Interviewer: A tryptophan on a helix stands out among the small side chains and prolines of this site. The target is an SRPBCC family protein from Actinomycetota.

Its sequence is: MAGGAVDFAVPAEAAYDFLVDPTQRPRWQSSLRAVELRDGWEPGDPVEAGLRWVDVTWPGLRPRMTLTRAERPGLWAESGEWGAFSADLTLTFTPRAAGCRVLADFEVRAAGRWSPLGRVATVAGVRPVLADLRRAARILGAA

The starting minibinder, 65 residues long, is: EDYIEDIFKAFKKAIKEIAGDDEDGDDIVEAILYMLWQAEDSNSKEEIVEIAVKIYEIIKEIAEQ

How do they meet?

Designer: Target Trp114 touches all three binder helices. The second helix runs from target Phe85 to Ser31 and Pro59, while the third lies along Pro116 to Arg127. Every structure here, and every rise or fall in binding, is a computed prediction that no measurement has confirmed.

Interviewer: Binder Ile28, in the second helix, rests against target Phe85 and Trp114. What does Ile28→Trp do?

Designer: It is expected to reduce affinity, so the starting design remains our baseline, the best so far. No reliable bound arrangement emerges, perhaps because the indole is too bulky to fit between those rings.

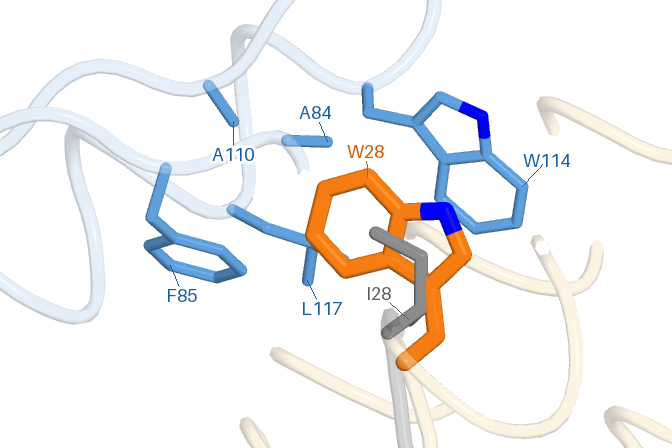
Ile28→Trp near target Phe85 and Trp114, with the old side chain gray, the new one orange and target residues blue. Each close-up shows one of several predicted models, with close polar atoms joined by dashes; the text follows the consensus of the predictions, so the two can differ.

Interviewer: And Ile28→Val, between the same rings?

Designer: Predicted affinity is about the same, and the baseline stays. Valine keeps target Trp114 but lets go of Phe85, suggesting that this position tolerates shrinking better than growing.

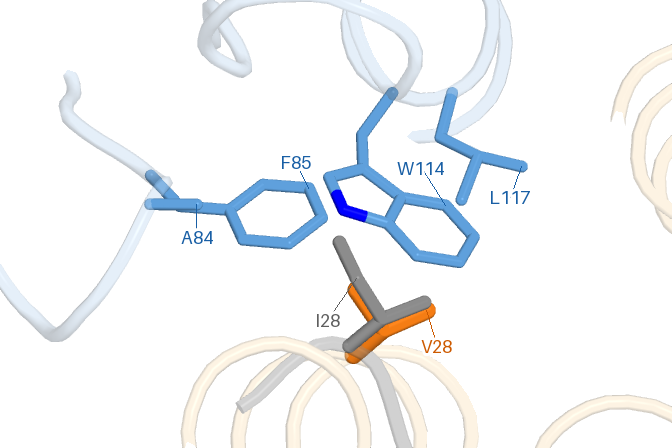
Ile28→Val beside target Phe85 and Trp114.

Interviewer: A variant combines Ile18→Asp, Ile28→Tyr and Glu30→Tyr. Ile18 has a backbone hydrogen bond with target Arg113, Ile28 meets the two rings, and Glu30 grazes target Leu61. What happens?

Designer: The set is predicted to be harmful and is dropped. The binder cannot be placed with confidence. Another large ring at 28 may crowd the site, though the other replacements could share the blame.

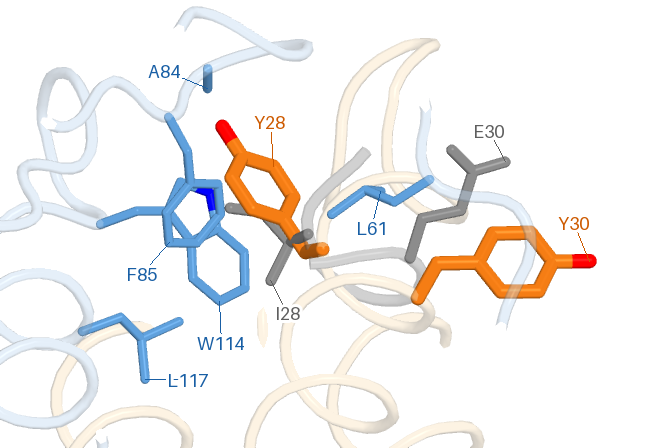
Ile28→Tyr and Glu30→Tyr with target Leu61, Phe85 and Trp114.

Interviewer: In the third helix, binder Ile62 leans on target Arg113 and Trp114. What about Ile62→Trp?

Designer: That is expected to hurt, so isoleucine stays. With no dependable model of the complex, crowding beside target Trp114 is only a guess.

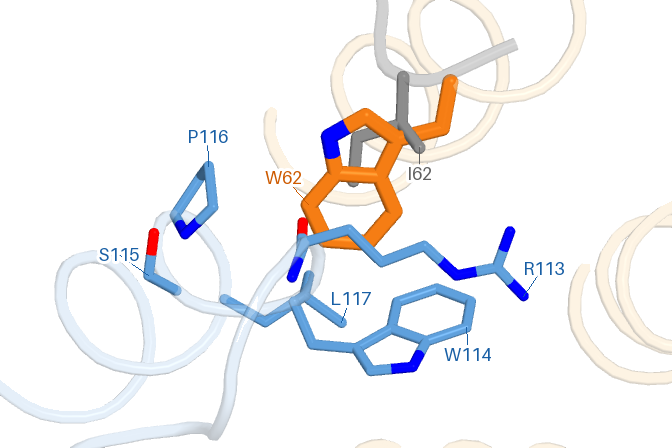
Ile62→Trp near target Arg113, Trp114 and Pro116.

Interviewer: Asn43, in a binder loop, hydrogen-bonds to target Arg127. How does Asn43→Tyr fare?

Designer: Predicted affinity rises sharply, and this becomes the baseline. Tyrosine lies against target Ala124 and Arg127 and hydrogen-bonds to the backbone of Val123 and Ala124. Binder Ser42 gains a backbone hydrogen bond with target Arg127. A ring that covers surface while anchoring its hydroxyl probably outweighs the packing lost by binder Ile51 and Ile58.

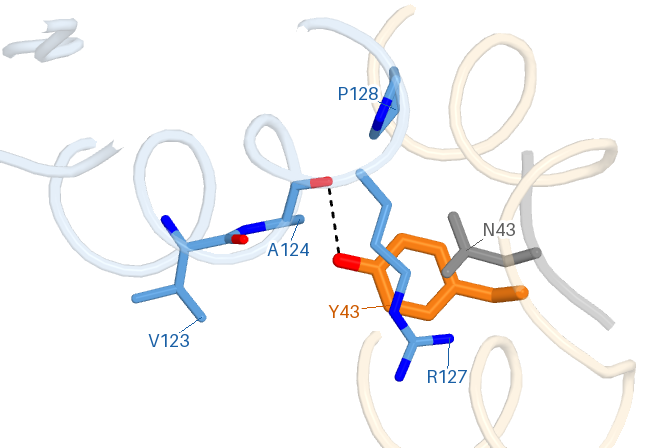
Asn43→Tyr with target Val123, Ala124 and Arg127.

Interviewer: Binder Ile58, in the third helix, touches target Pro116 and Leu117. What follows from Ile58→Glu?

Designer: It is predicted to be harmless, but is not adopted. Glutamate retains only target Pro116. Its carbon stem may supply some packing while the charge stays in water.

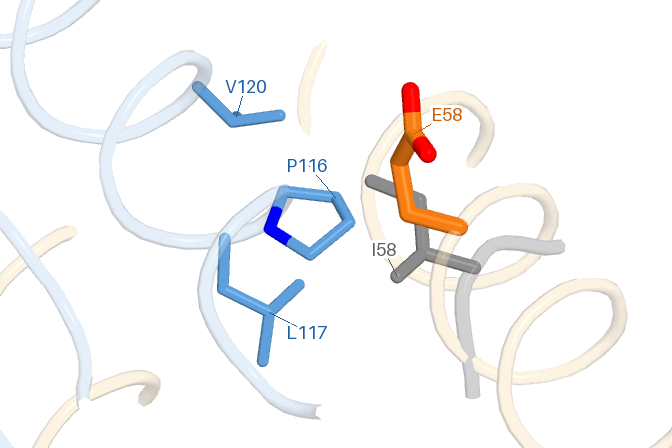
Ile58→Glu beside target Pro116 and Leu117.

Interviewer: What about Tyr43→Met, where tyrosine both packs and bonds to the target backbone?

Designer: Predicted affinity falls, and tyrosine stays. Methionine still touches target Ala124 and Arg127, but the hydrogen bonds disappear, and binder Ser42 loses target Pro128. Packing alone seems an incomplete substitute.

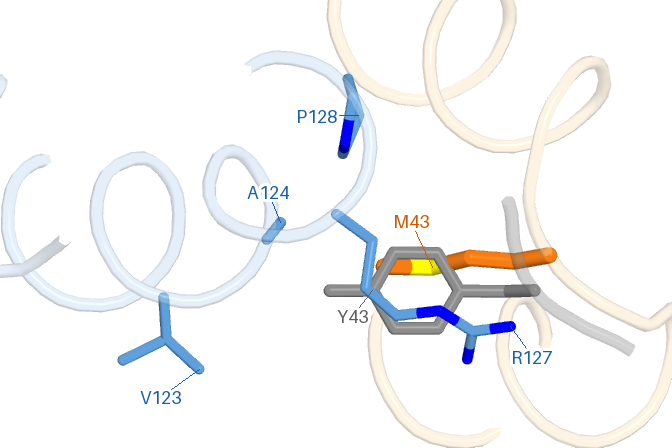
Tyr43→Met with target Val123, Ala124 and Arg127.

Interviewer: Now take Asp27→Trp, Met35→Arg and Tyr43→Trp. Asp27 touches target Gly83, Met35 covers target Val120, Ala121 and Ala124, and Tyr43 has those backbone bonds.

Designer: Together they are expected to reduce affinity greatly, and none is kept. Trp27 and Arg35 only skim the target, while Trp43 packs without the hydrogen bonds. Putting a charge at a nonpolar patch may add to the cost, but the effects cannot be separated.

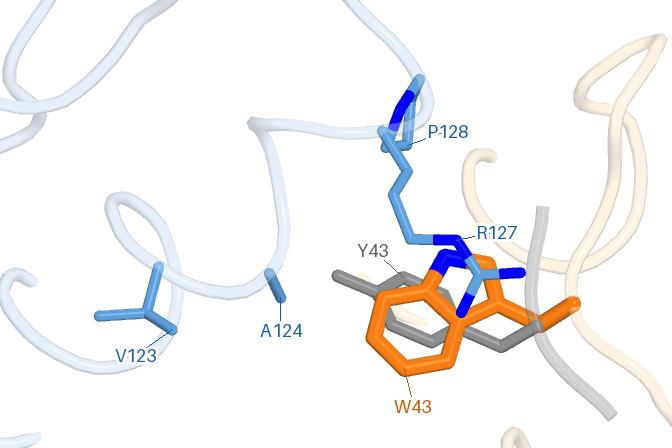
Tyr43→Trp near target Ala124 and Arg127.

Interviewer: Binder Ser42 ends the second helix, touching target Arg127 and Pro128. Does Ser42→Thr matter?

Designer: Predicted affinity hardly moves, so the baseline holds. Threonine loses target Pro128 but keeps the backbone hydrogen bond with Arg127, which presumably depends little on the side chain.

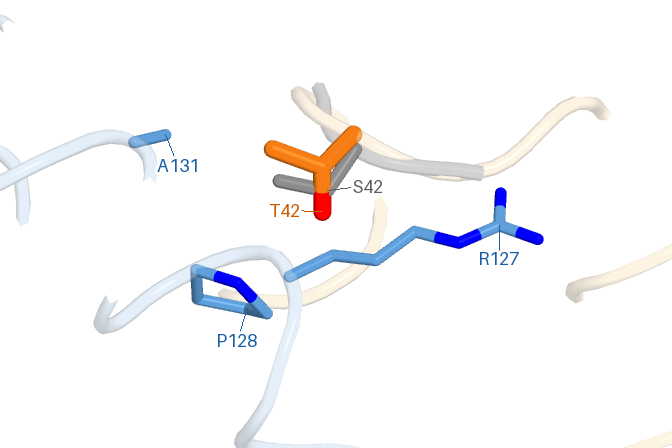
Ser42→Thr with target Arg127, Pro128 and Ala131.

Interviewer: How about Ile28→Val, Tyr34→Phe and Ser42→Leu? Ile28 and Ser42 sit as before, and Tyr34 touches target Ser31, Thr57 and Leu61, hydrogen-bonding to the serine.

Designer: This variant is expected to enhance affinity, and all three replacements enter the baseline. Phe34 gives up the hydrogen bond but adds target Pro59, Leu42 reaches target Ala131, and Val28 touches both rings. Binder Asp27 also bonds to the backbone of target Ala84. Valine alone changed little earlier, so broader nonpolar contact at 34 or 42 is the likelier cause.

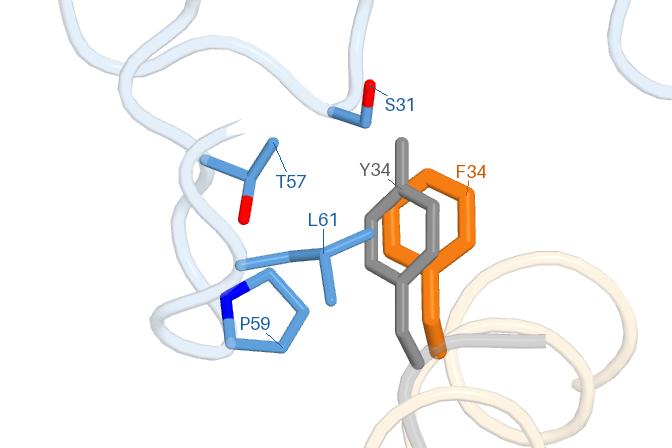
Tyr34→Phe among target Ser31, Thr57, Pro59 and Leu61.

Interviewer: Ala19, in the binder's first helix, now just brushes target Arg113 and Trp114. And Ala19→Gly?

Designer: It is predicted to be neutral, and alanine stays. Glycine grazes only target Arg113, while binder Ile55 picks up target Leu117. The methyl group apparently contributes little.

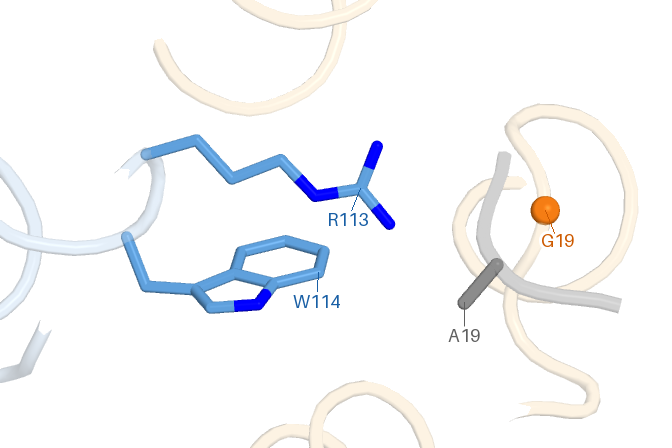
Ala19→Gly beside target Arg113 and Trp114.

Interviewer: Consider Asp24→Glu, Tyr43→Arg and Lys54→Arg. Asp24 grazes target Ala84 and Trp114, Tyr43 holds target Ala124 and Arg127, and Lys54 skims target Val120.

Designer: The combination is expected to hurt and is left behind. Glu24 hydrogen-bonds to target Trp114 and Arg54 remains marginal, but Arg43 loses the backbone bond and brings its positive charge close to target Arg127. That loss and the repulsion plausibly dominate.

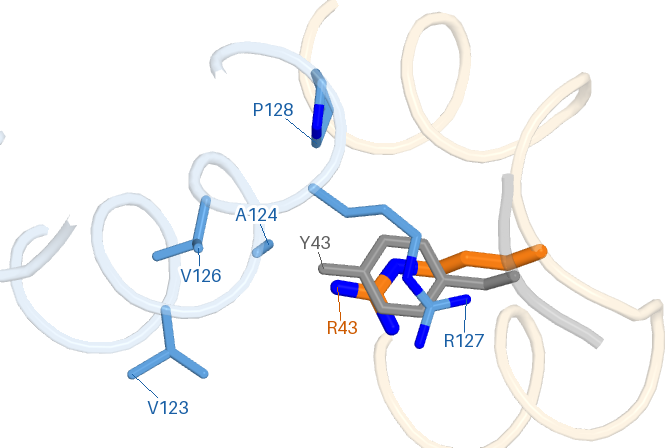
Tyr43→Arg near target Ala124 and Arg127.

Interviewer: What of Phe34→Thr, Ile55→Glu and Ile58→Ser? Phe34 covers the patch around target Pro59, Ile55 meets target Val120, and Ile58 meets target Pro116 and Leu117.

Designer: Predicted affinity falls steeply, and the baseline stands. No trustworthy binding geometry remains. Making two nonpolar patches polar at once probably removes too much buried surface, even though position 58 accepted glutamate alone.

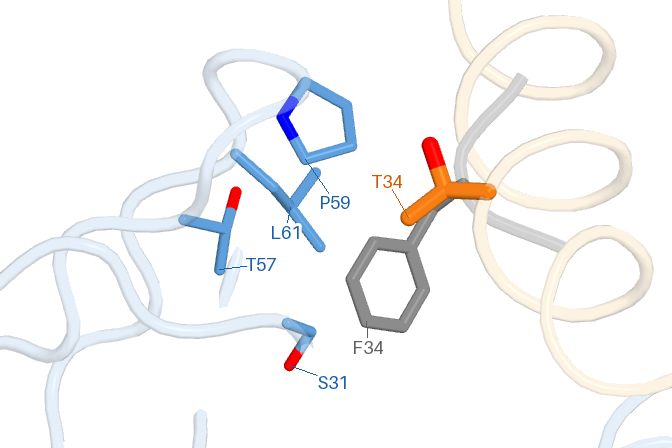
Phe34→Thr, laid onto the earlier design's pose, with target Ser31, Thr57, Pro59 and Leu61.

Interviewer: Another variant has Asp24→Glu, Asp27→Lys and Trp37→Asn. Asp24 is peripheral, Asp27 engages target Gly83 and Ala84, and Trp37 spans target Ser30, Ser31, Trp58 and Pro59.

Designer: Affinity is expected to stay roughly level, and the baseline is unchanged. Asn37 has no lasting contact, but Lys27 meets target Trp82, and Glu24 forms a salt bridge with target Arg113 and a hydrogen bond with Trp114. These gains may offset the missing ring.

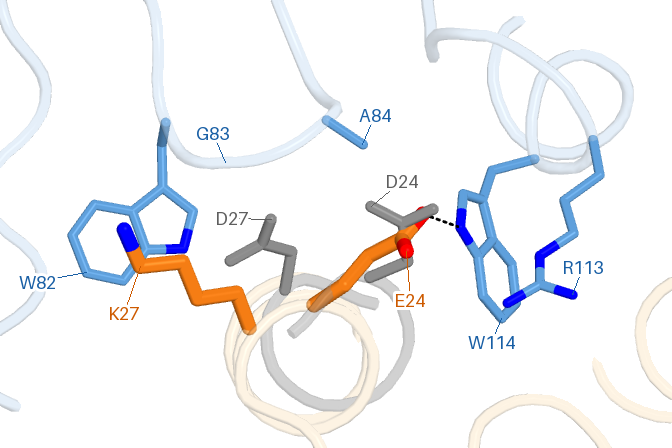
Asp27→Lys and Asp24→Glu with target Trp82, Arg113 and Trp114.

Interviewer: Suppose Trp37→Asn, at that same patch, comes with Met35→Leu and Leu42→Thr. Met35 touches target Ala121, and Leu42 touches target Arg127, Pro128 and Ala131.

Designer: That is predicted to be harmful, so nothing carries forward. Leu35 adds target Ala124, but Asn37 again sits free, and Thr42 loses target Pro128 and Ala131. The lost packing may go uncompensated here.

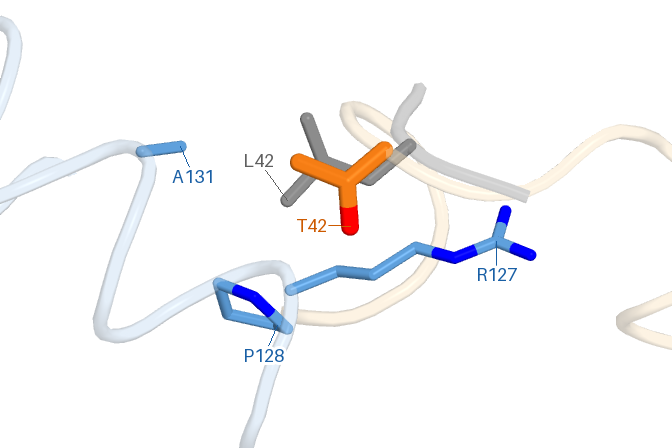
Leu42→Thr beside target Arg127, Pro128 and Ala131.

Interviewer: Binder Ile15, in the first helix, scarcely reaches target Trp114. What does Ile15→Val bring?

Designer: It is predicted to be helpful and joins the baseline. Valine's own contact is just as faint, so it does not explain the gain. Binder Met35 now reaches target Val120, which might reflect a small shift in the bundle.

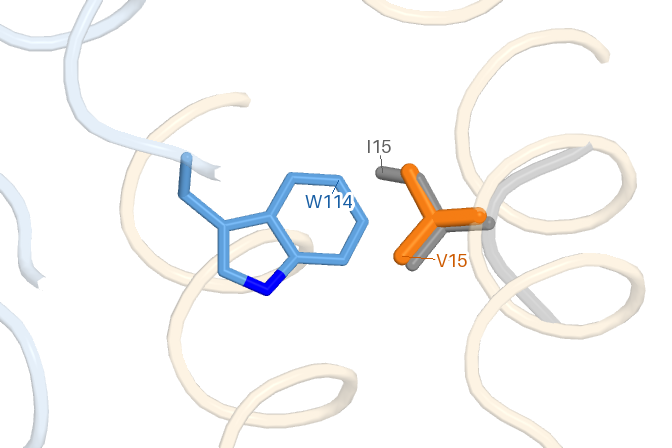
Ile15→Val near target Trp114.

Interviewer: Binder Asp41, late in the second helix, has no stable target partner in this baseline. And Asp41→Lys?

Designer: Predicted affinity is essentially unchanged, and the baseline stays. Lysine finds no partner either, which may be why reversing the charge matters little. Binder Trp37 loses packing against target Ser30, and Tyr43 against target Ala124, without evident cost.

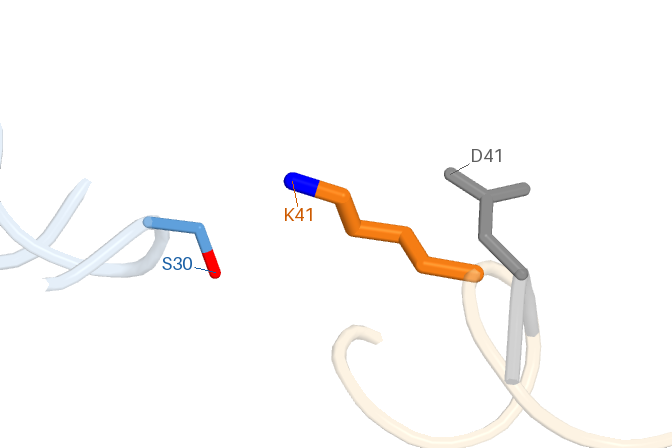
Asp41→Lys near target Ser30.

Interviewer: What if Asp41→Lys accompanies Glu17→Lys and Asp24→Glu? Of the old residues, only Asp24 steadily touches the target, at Ala84.

Designer: Predicted affinity rises, making this the baseline. Neither lysine has a persistent contact, and Glu24 only brushes target Ala84, Ala111 and Trp114. The contacts do not account for the improvement, and no single replacement can claim it.

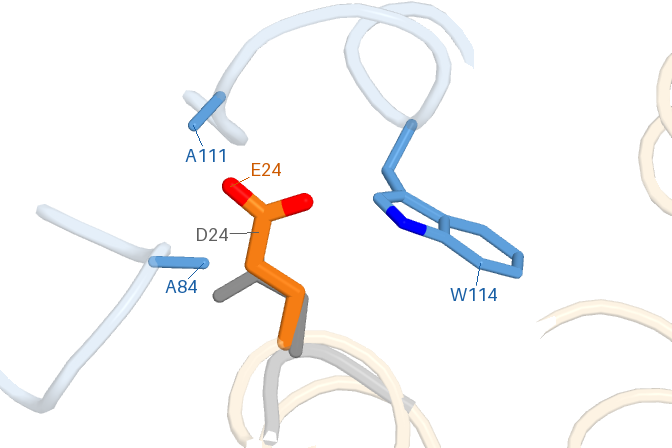
Asp24→Glu with target Ala84, Ala111 and Trp114.

Interviewer: How do Met35→Leu, Leu42→Val and Val53→Gln fare? Met35 rests on target Val120 and Ala121, Leu42 still reaches target Ala131, and Val53 has no regular contact.

Designer: They are expected to reduce affinity and are not kept. Leu35 loses target Val120, Val42 loses target Ala131, and Gln53 stays unengaged. Shorter reach at 35 or 42 may be responsible, despite new bonds from binder Glu24 to target Arg113 and Trp114.

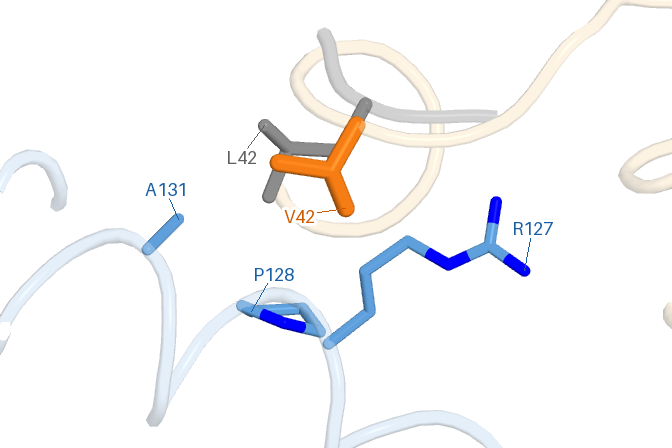
Leu42→Val beside target Arg127, Pro128 and Ala131.

Interviewer: Which design comes out best overall?

Designer: The one carrying Ile15→Val, Glu17→Lys, Asp24→Glu, Ile28→Val, Tyr34→Phe, Asp41→Lys, Ser42→Leu and Asn43→Tyr. Its predicted affinity is far above the starting design's, and its interface is modelled with confidence.

Its sequence is: EDYIEDIFKAFKKAVKKIAGDDEEGDDVVEAILFMLWQAEKLYSKEEIVEIAVKIYEIIKEIAEQ

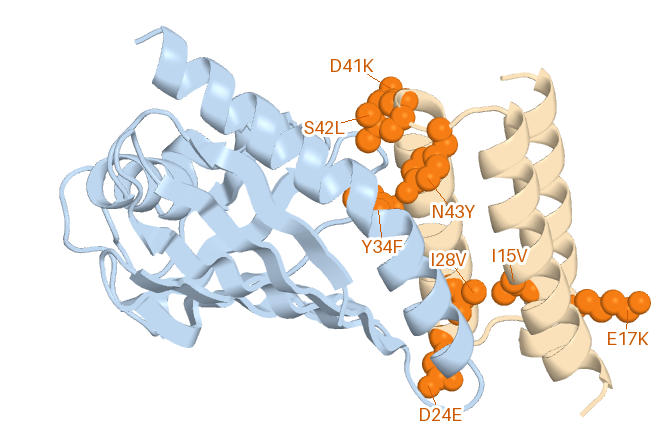
The whole final complex, with the target pale blue, the binder pale orange and side chains that differ from the start as orange spheres.

Interviewer: So what does this target want from a binder?

Designer: The predictions most clearly favor tyrosine at binder position 43, lying against target Arg127 and bonding to the backbone of Ala124, with binder Glu47 pairing with that arginine. At 28 they favor a compact branched side chain, valine or isoleucine, between target Phe85 and Trp114.

Combined replacements give less direct support for phenylalanine at 34 over target Pro59 and Leu61, methionine at 35 by target Val120 and Ala121, and leucine at 42 reaching target Ala131. Binder Val15, Ile18, Ile55, Ile58 and Ile62 complete the nonpolar cover around target Trp114 and Leu117. Binder Trp37 covers target Trp58 and Pro59, though contacts elsewhere may compensate for its loss.

The predictions argue against large rings at 28 or 62, against making 34, 55 and 58 polar together, and against side chains at 43 that give up the bond to the target backbone or put a positive charge beside target Arg127.